User: What surface does this nanobody cover on its target, a probable Brix domain-containing ribosomal biogenesis protein from a Candidatus Bathyarchaeota archaeon?

Target: MTEKTVLLTTSRRPTKNMRTFCKDFSHSIPNVIRTNRGKLSLDGVAEKALELNLKKVIIVDRWKGGPGKLKFFEVTEKGLNVLPPTVYIRSVKLRRDFGNMPRGRRVKSVSIKELHGSLDVQKLGKAFSEFFEIPILSLREAANRGFDALMEIADEANCINLTFRLIPELIEVGPQLKISHLIWESAK

Starting nanobody: QVQLQESGGGLVQAGGSLRLSCAASGTTFIVYADGWYRQAPGKQREWVAGILTNGRAAYADFVKGRFTISRDNAKNTVFLQMNSLKPEDTAVYYCNRLDLDEDISNVPWGKGTQVTVSS

Modelled complex:
């Protein structure tokens, strides 16, 4: 059984696609538990996280009409404290849009695939490794250690691509995020 | 360069069985994943089953326990035992191989082997 460490929710009044993205994302990262935002304030989200004994929060917000923007937080006694980076997503491909996805296949463990490429890719992978408390492993290492999936982060011409691939199937299941840019500076 | 040759297809009645073989020749990868795929006319090629060199296997949901993938490392051969065949299993079946240490997606596809299941 995978220990939950992260609460995932949305901004208020999420679109259907935002809710589906959260579902798909949480199915690819088993440490993540999602909850409906409802009428919760940011302080209410922090209280919900503490109630569930979780110290980290992700909020999916709108950007350019959809999911979106990912904001990462630690939960402190004073509420949510923002963590870099803020991730701006140009587009999302949901799990249902990948053809031959095996139904009933559950991801119980995920690793970040060994990072190669730009500084932003390497920083993002390391930040996610720390935030989600998951290792960075080569495909060989992840397969040999019995991991169920890899999170793959790589440069593309005009974006960073983030997606998920099952082990041993070695097929992409997503969700896939085309990341337009990252903001590493904390608000201050 | 690795070459893959599928065999074992044929015509079988519904409920029957076939055993497909995928013989690999050429260099042997240190760590690899073998997969069986199928393609019916007018449809995209779809994944059926996969197996790692360490024996860890997985299957597409539509298999529902009817197929078993296995490997013989000494003969560099992968098998797909297909039981309880249905007419919807009719397709050309292909194998493929991926080196887990490389960013190379696949070995070139073989000719495939036709499986036809009559009602």
């Amino acid at each position: 059984m995978t220990e939950k460490t992260v609460l995932l929710t949305t901004s208020r009044r999420p679109t259907k696609n935002m809710r589906t993205f959260c579902k798909d994302f949480s199915h690819s990262i088993p440490n993540v538990i999602r909850t409906n935002r409802g009428k919760l304030s940011l302080d209410g989200v922090a209280e919900k996280a503490l109630e569930l004994n979780l110290k980290k929060v992700i909020i999916v917000d709108r950007w350019k009409g959809g999911p979106g923007k990912l904001k990462f937080f630690e939960v402190t006694e004073k509420g949510l404290n923002v963590l870099p980076p803020t991730v701006y997503i140009r587009s999302v491909k949901l799990r249902r849009d990948f053809g031959n996805m095996p139904r009933g296949r559950r991801v119980k463990s995920v690793s970040i695939k060994e990072l190669h490429g730009s500084l932003d890719v390497q920083k993002l992978g390391k930040a996610f490794s720390e935030f989600f408390e998951i290792p960075i492993l080569s495909l060989r290492e992840a397969a040999n250690r019995g991991f169920d999936a890899l999170m793959e982060i790589a440069d593309e011409a005009n974006c960073i691509n983030l997606t998920f691939r099952l082990i041993p199937e070695l097929i992409e299941v997503g969700p896939q995020l085309k990341i337009s840019h990252l903001i590493w500076e904390s608000a201050k | 360069q690795v070459q893959l040759q599928e065999s074992g297809g044929g015509l079988v009645q519904a409920g029957g069985s076939l055993r497909l073989s995928c013989a690999a020749s050429g260099t042997t990868f240190i760590v690899y994943a073998d997969g069986w795929y199928r393609q019916a006319p007018g449809k995209q090629r779809e994944w059926v089953a996969g197996i790692l060199t360490n024996g860890r296997a997985a299957y597409a949901d539509f298999v529902k326990g009817r197929f078993t993938i296995s490997r013989d490392n000494a003969k560099n051969t992968v098998f797909l035992q297909m039981n309880s065949l249905k007419p919807e299993d009719t397709a050309v079946y292909y194998c493929n191989r991926l080196d887990l240490d490389e960013d190379i997606s696949n070995v070139p596809w073989g000719k495939g082997t036709q499986v036809t299941v009559s009602s």

Advisor: It covers a target helix carrying Leu139, Arg140 and Ala143, and neighboring loops that include Gly146 to Asp148 and Ile167 to Ile171. Numbering is sequential along each chain, not by an antibody scheme. All structures here, and all verdicts on binding, are computed rather than measured.

User: In the binder's CDR3, Asp101 lies against target Arg140 and forms a salt bridge with it. What does Asp101Tyr do?

Advisor: It is predicted to weaken binding. The variant has no reliable pose from which to read contacts, but a neutral tyrosine cannot keep the salt bridge, which is the likely cost.

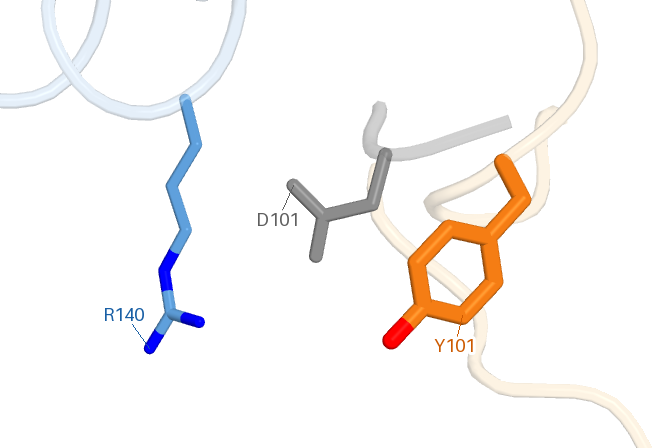
Asp101Tyr beside target Arg140, with the old side chain gray, the new one orange and target residues blue, as in every close-up. Dashes in these pictures mark polar contacts in a single prediction; the discussion ignores those that don't recur across predictions.

User: And Asp101Trp, replacing the same partner of Arg140?

Advisor: This also scores below the start, with its placement uncertain. Tryptophan can stack on arginine, but that apparently does not make up for the lost charge.

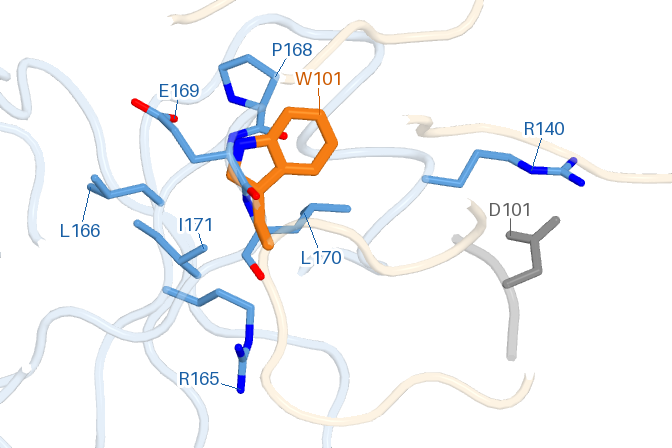
Asp101Trp laid onto the earlier pose, with target Arg140 and Arg165 to Ile171.

User: Next door, binder Leu100 rests on target Leu139. How does Leu100Trp fare?

Advisor: The prediction is weaker binding, without a settled pose. The indole may be too bulky for the space beside the helix.

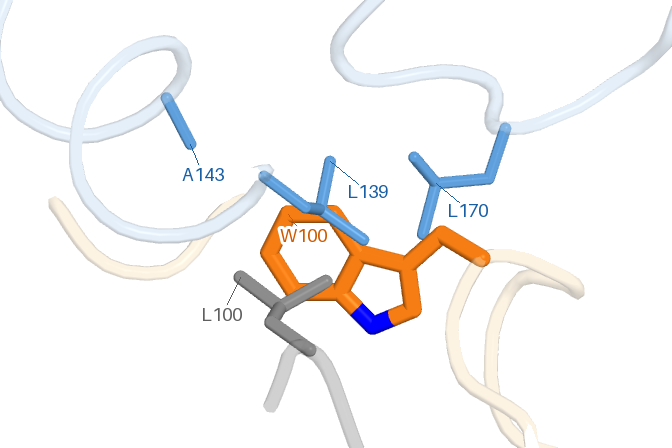
Leu100Trp laid onto the earlier pose, with target Leu139, Ala143 and Leu170.

User: Ala58 in the binder's CDR2 touches target Pro168 and Glu169. What about Ala58Leu?

Advisor: It scores below the start and finds no dependable position. A methyl group already reaches this loop, so leucine may crowd it.

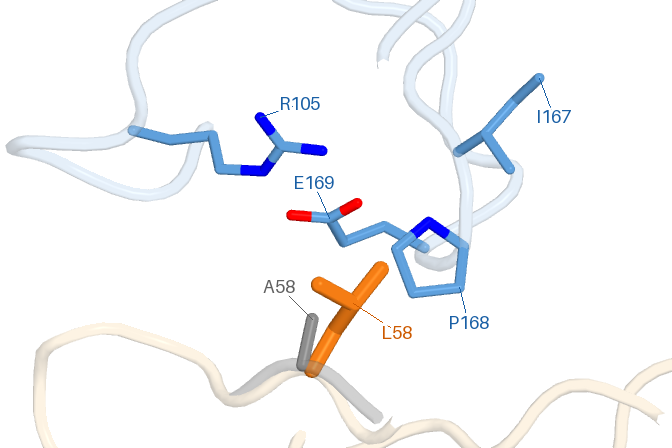
Ala58Leu laid onto the earlier pose, with target Arg105, Ile167, Pro168 and Glu169.

User: Binder Ala33, in CDR1, sits on target Leu170, and Asn54, in CDR2, grazes target Ala143. What if Ala33Val and Asn54Asp come together?

Advisor: The pair is predicted to weaken binding, and the new contacts are unclear. Valine might crowd Leu170, or aspartate might be poorly suited to a nonpolar neighbor, but the two effects cannot be separated.

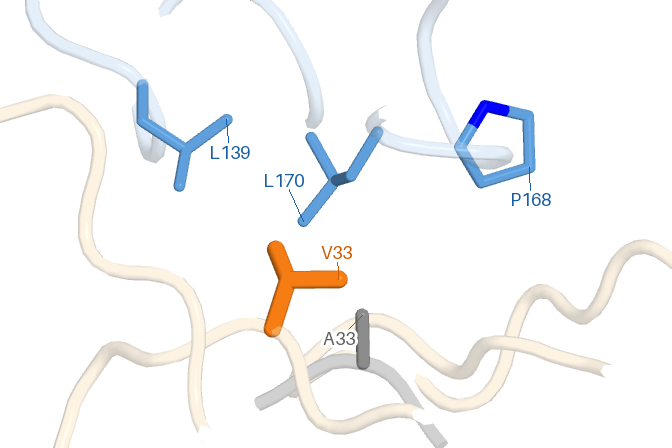
Ala33Val with target Leu139, Pro168 and Leu170.

User: Take Asn54Thr with Asp101Glu, changing the light touch on Ala143 and the salt bridge to Arg140.

Advisor: That variant scores below the start, which remains the best design so far. No trustworthy pose emerges. Glutamate keeps the negative charge, and neither mutation can be blamed individually.

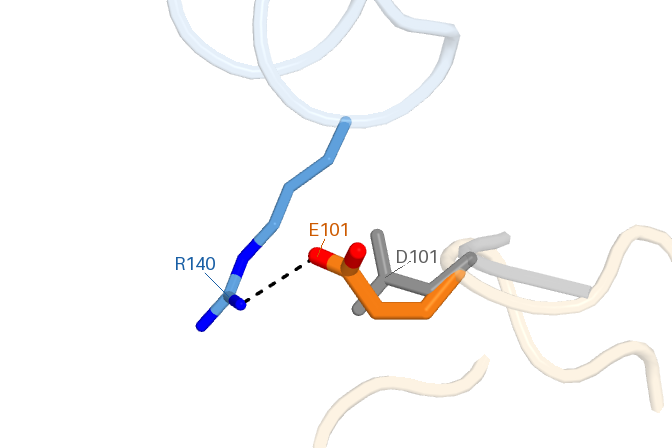
Asp101Glu with target Arg140.

User: Val31 in the binder's CDR1 also leans on target Arg140. What happens with Val31Asp?

Advisor: It is predicted to strengthen binding greatly and becomes the best design so far. Asp31 keeps the contact and adds a salt bridge. Arg140 now has acidic partners from both CDR1 and CDR3, which probably anchors the binder on the helix.

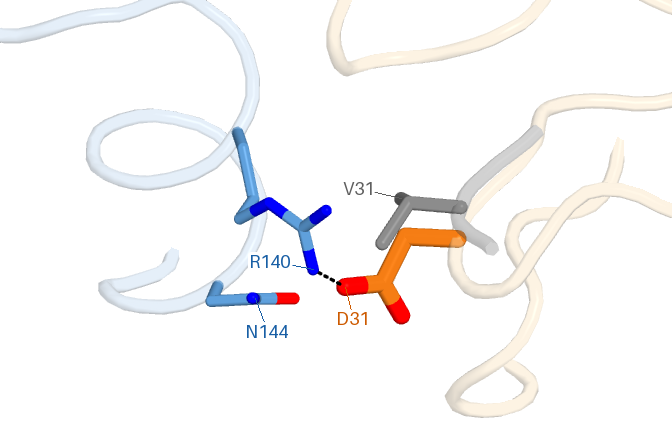
Val31Asp with target Arg140 and Asn144.

User: With Asp31 in place, binder Leu100 touches target Leu139 and Arg140, and makes a backbone-to-backbone hydrogen bond with the latter. Leu52, in CDR2, rests on target Pro168. How do Leu52Ser and Leu100Phe do together?

Advisor: They score far below the best design so far, and the pose becomes unreliable. Serine gives up nonpolar surface while phenylalanine adds bulk near the helix; either or both could be responsible.

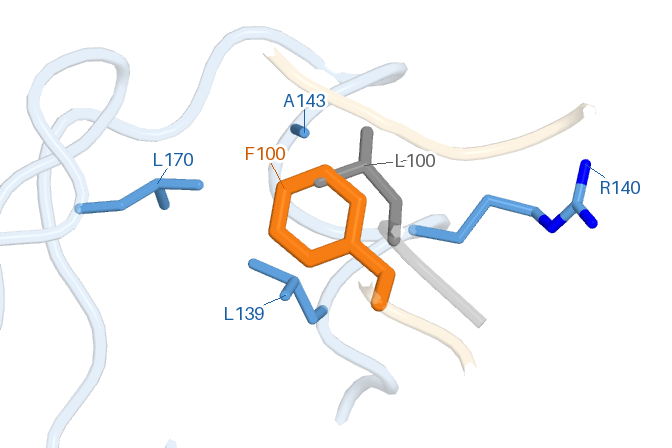
Leu100Phe laid onto the earlier pose, with target Leu139, Arg140, Ala143 and Leu170.

User: What about Leu52Phe alone, at that Pro168 contact?

Advisor: Predicted binding is much weaker, with no clear placement. Aromatic rings often pair well with proline, but this spot may be too tight for one.

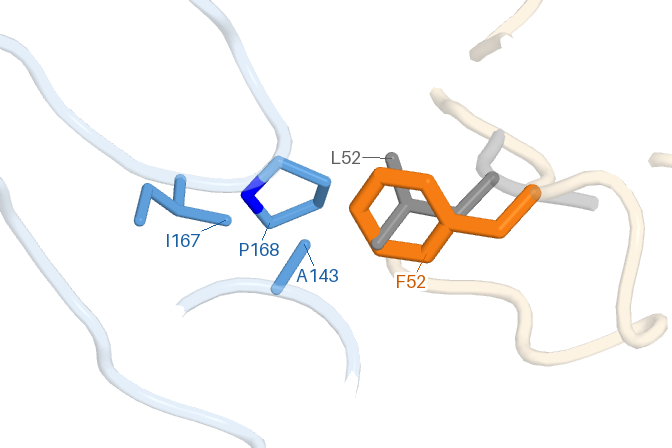
Leu52Phe with target Ala143, Ile167 and Pro168.

User: And Leu100Trp in the Asp31 design, where the leucine meets both Leu139 and Arg140?

Advisor: It scores far below the best design so far and lacks a convincing pose. Tryptophan loses in both backgrounds, which suggests limited room. Here it might also disturb the backbone hydrogen bond.

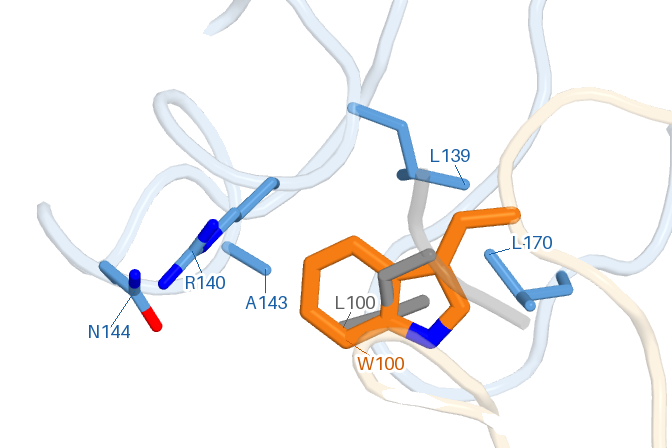
Leu100Trp with target Leu139, Arg140, Ala143, Asn144 and Leu170.

User: Suppose Leu100Trp comes with Asp31Gln, replacing both that leucine and CDR1's salt bridge to Arg140.

Advisor: The combination is predicted to weaken binding sharply, leaving the contacts undetermined. Glutamine has no charge to offer Arg140, but tryptophan alone already causes a large drop, so glutamine's share is unknown.

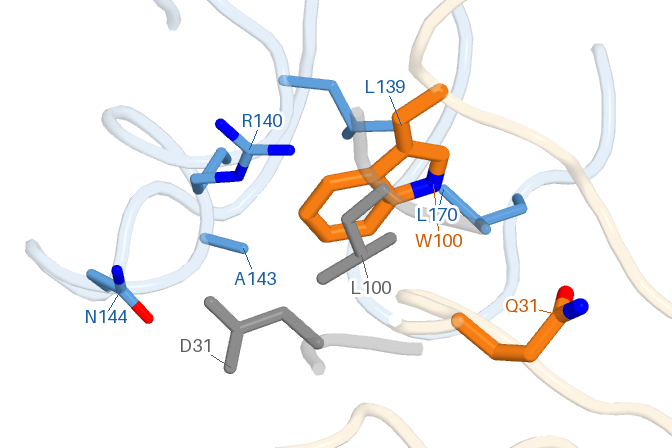
Leu100Trp and Asp31Gln with target Leu139, Arg140, Ala143, Asn144 and Leu170.

User: Binder Ala33 touches target Leu170, and Ala58 touches Pro168 and Glu169. What do Ala33Gly and Ala58Gly do?

Advisor: Together they score far below the best design so far, and the binder has no well-defined position. Removing both methyl groups plausibly costs packing and loosens the backbone, though one site could matter more than the other.

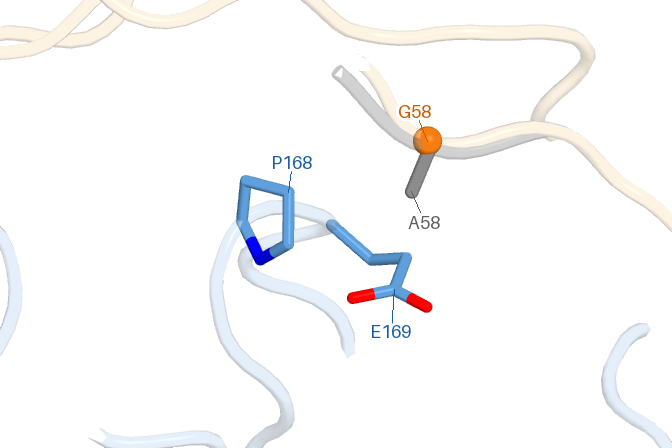
Ala58Gly laid onto the earlier pose, with target Pro168 and Glu169.

User: How does Leu52Ile compare, again at the contact with Pro168?

Advisor: It is predicted to weaken binding. Ile52 keeps Pro168 and also reaches target Ala143, while binder Glu46 picks up target Asn100. These contacts do not explain the drop; isoleucine's branching near the backbone may simply fit less well.

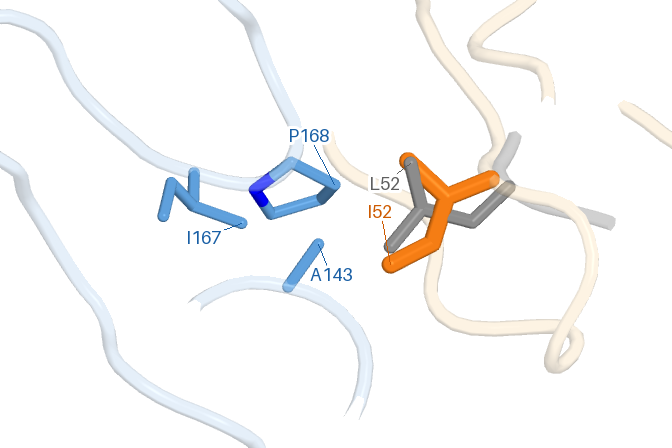
Leu52Ile with target Ala143, Ile167 and Pro168.

User: What about Asp101Glu alone in the Asp31 design, where Asp101 lies against Arg140 and bridges to it?

Advisor: This scores above the best design so far and is carried forward. Glu101 keeps the salt bridge without the close packing, and its extra length may let the charges meet more comfortably. The earlier loss involved both Asn54Thr and a valine at binder position 31, so either could account for the difference.

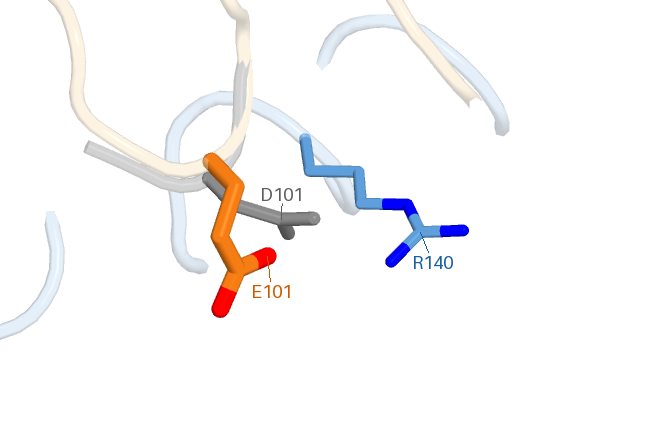
Asp101Glu with target Arg140.

User: Binder Ile104 and Ser105, in CDR3, make no lasting contact with the target. What comes of Ile104Arg with Ser105Arg?

Advisor: The pair is predicted to strengthen binding, and both are kept. Binder Arg104 still has no stable partner, binder Arg105 just brushes target Leu170, and binder Arg56 loses its contact with Pro168. That does little to explain the gain. An effect on the shape or charge of the acidic CDR3 is possible, but neither mutation can be credited alone.

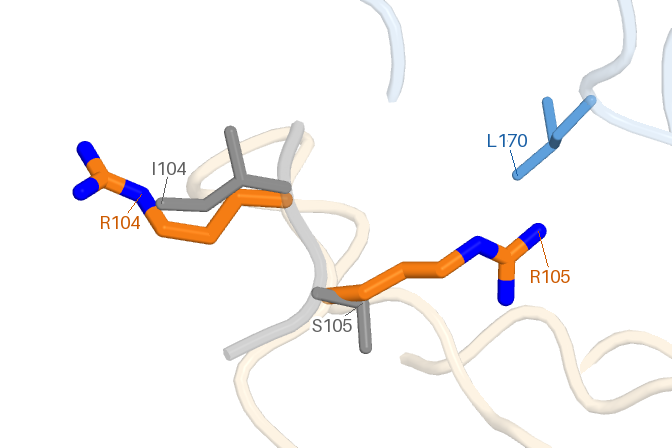
Ser105Arg and Ile104Arg with target Leu170.

User: Which design is best overall, and what does this target want from a binder?

Advisor: The best carries Val31Asp, Asp101Glu, Ile104Arg and Ser105Arg. It scores far above the start, with a confidently modelled interface.

Final nanobody: QVQLQESGGGLVQAGGSLRLSCAASGTTFIDYADGWYRQAPGKQREWVAGILTNGRAAYADFVKGRFTISRDNAKNTVFLQMNSLKPEDTAVYYCNRLDLEEDRRNVPWGKGTQVTVSS

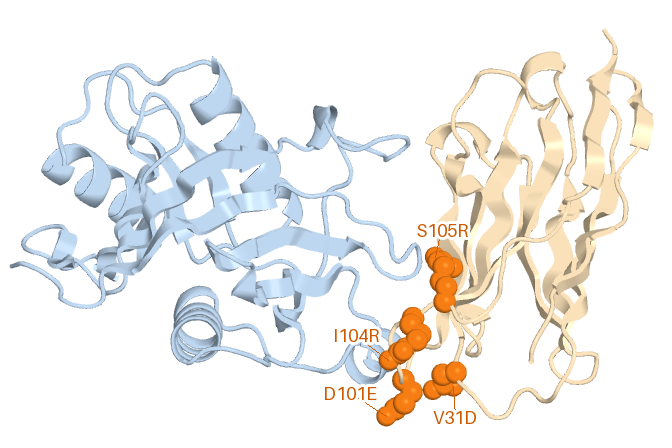
The whole final complex, with the target pale blue, the binder pale orange and side chains that differ from the start as orange spheres.

Above all, the predictions favor acidic partners for target Arg140: Asp31, which also hydrogen-bonds to target Asn144, and Glu101. In the final model, binder Asp103 adds salt bridges to target Lys113 and Arg165, despite lying near Glu152. Binder Arg56 pairs with target Asp148 and hydrogen-bonds to the backbone of Phe147 and Ile167. In the framework, Glu46 hydrogen-bonds to target Asn100, and Trp47 covers Glu169 and Ile171. These four binder residues are never varied, so their importance is inferred from contacts alone.

For the nonpolar patch, the predictions favor modest aliphatic side chains: binder Leu100 on Leu139, Leu52 on Ala143 and Pro168, Ala58 on Pro168, and Ala33 and Leu98 on Leu170. They also favor the arginine pair at binder positions 104 and 105, for unclear reasons. They argue against aromatics at 52, 100 or 101, isoleucine at 52, leucine at 58, and trimming both alanines to glycine.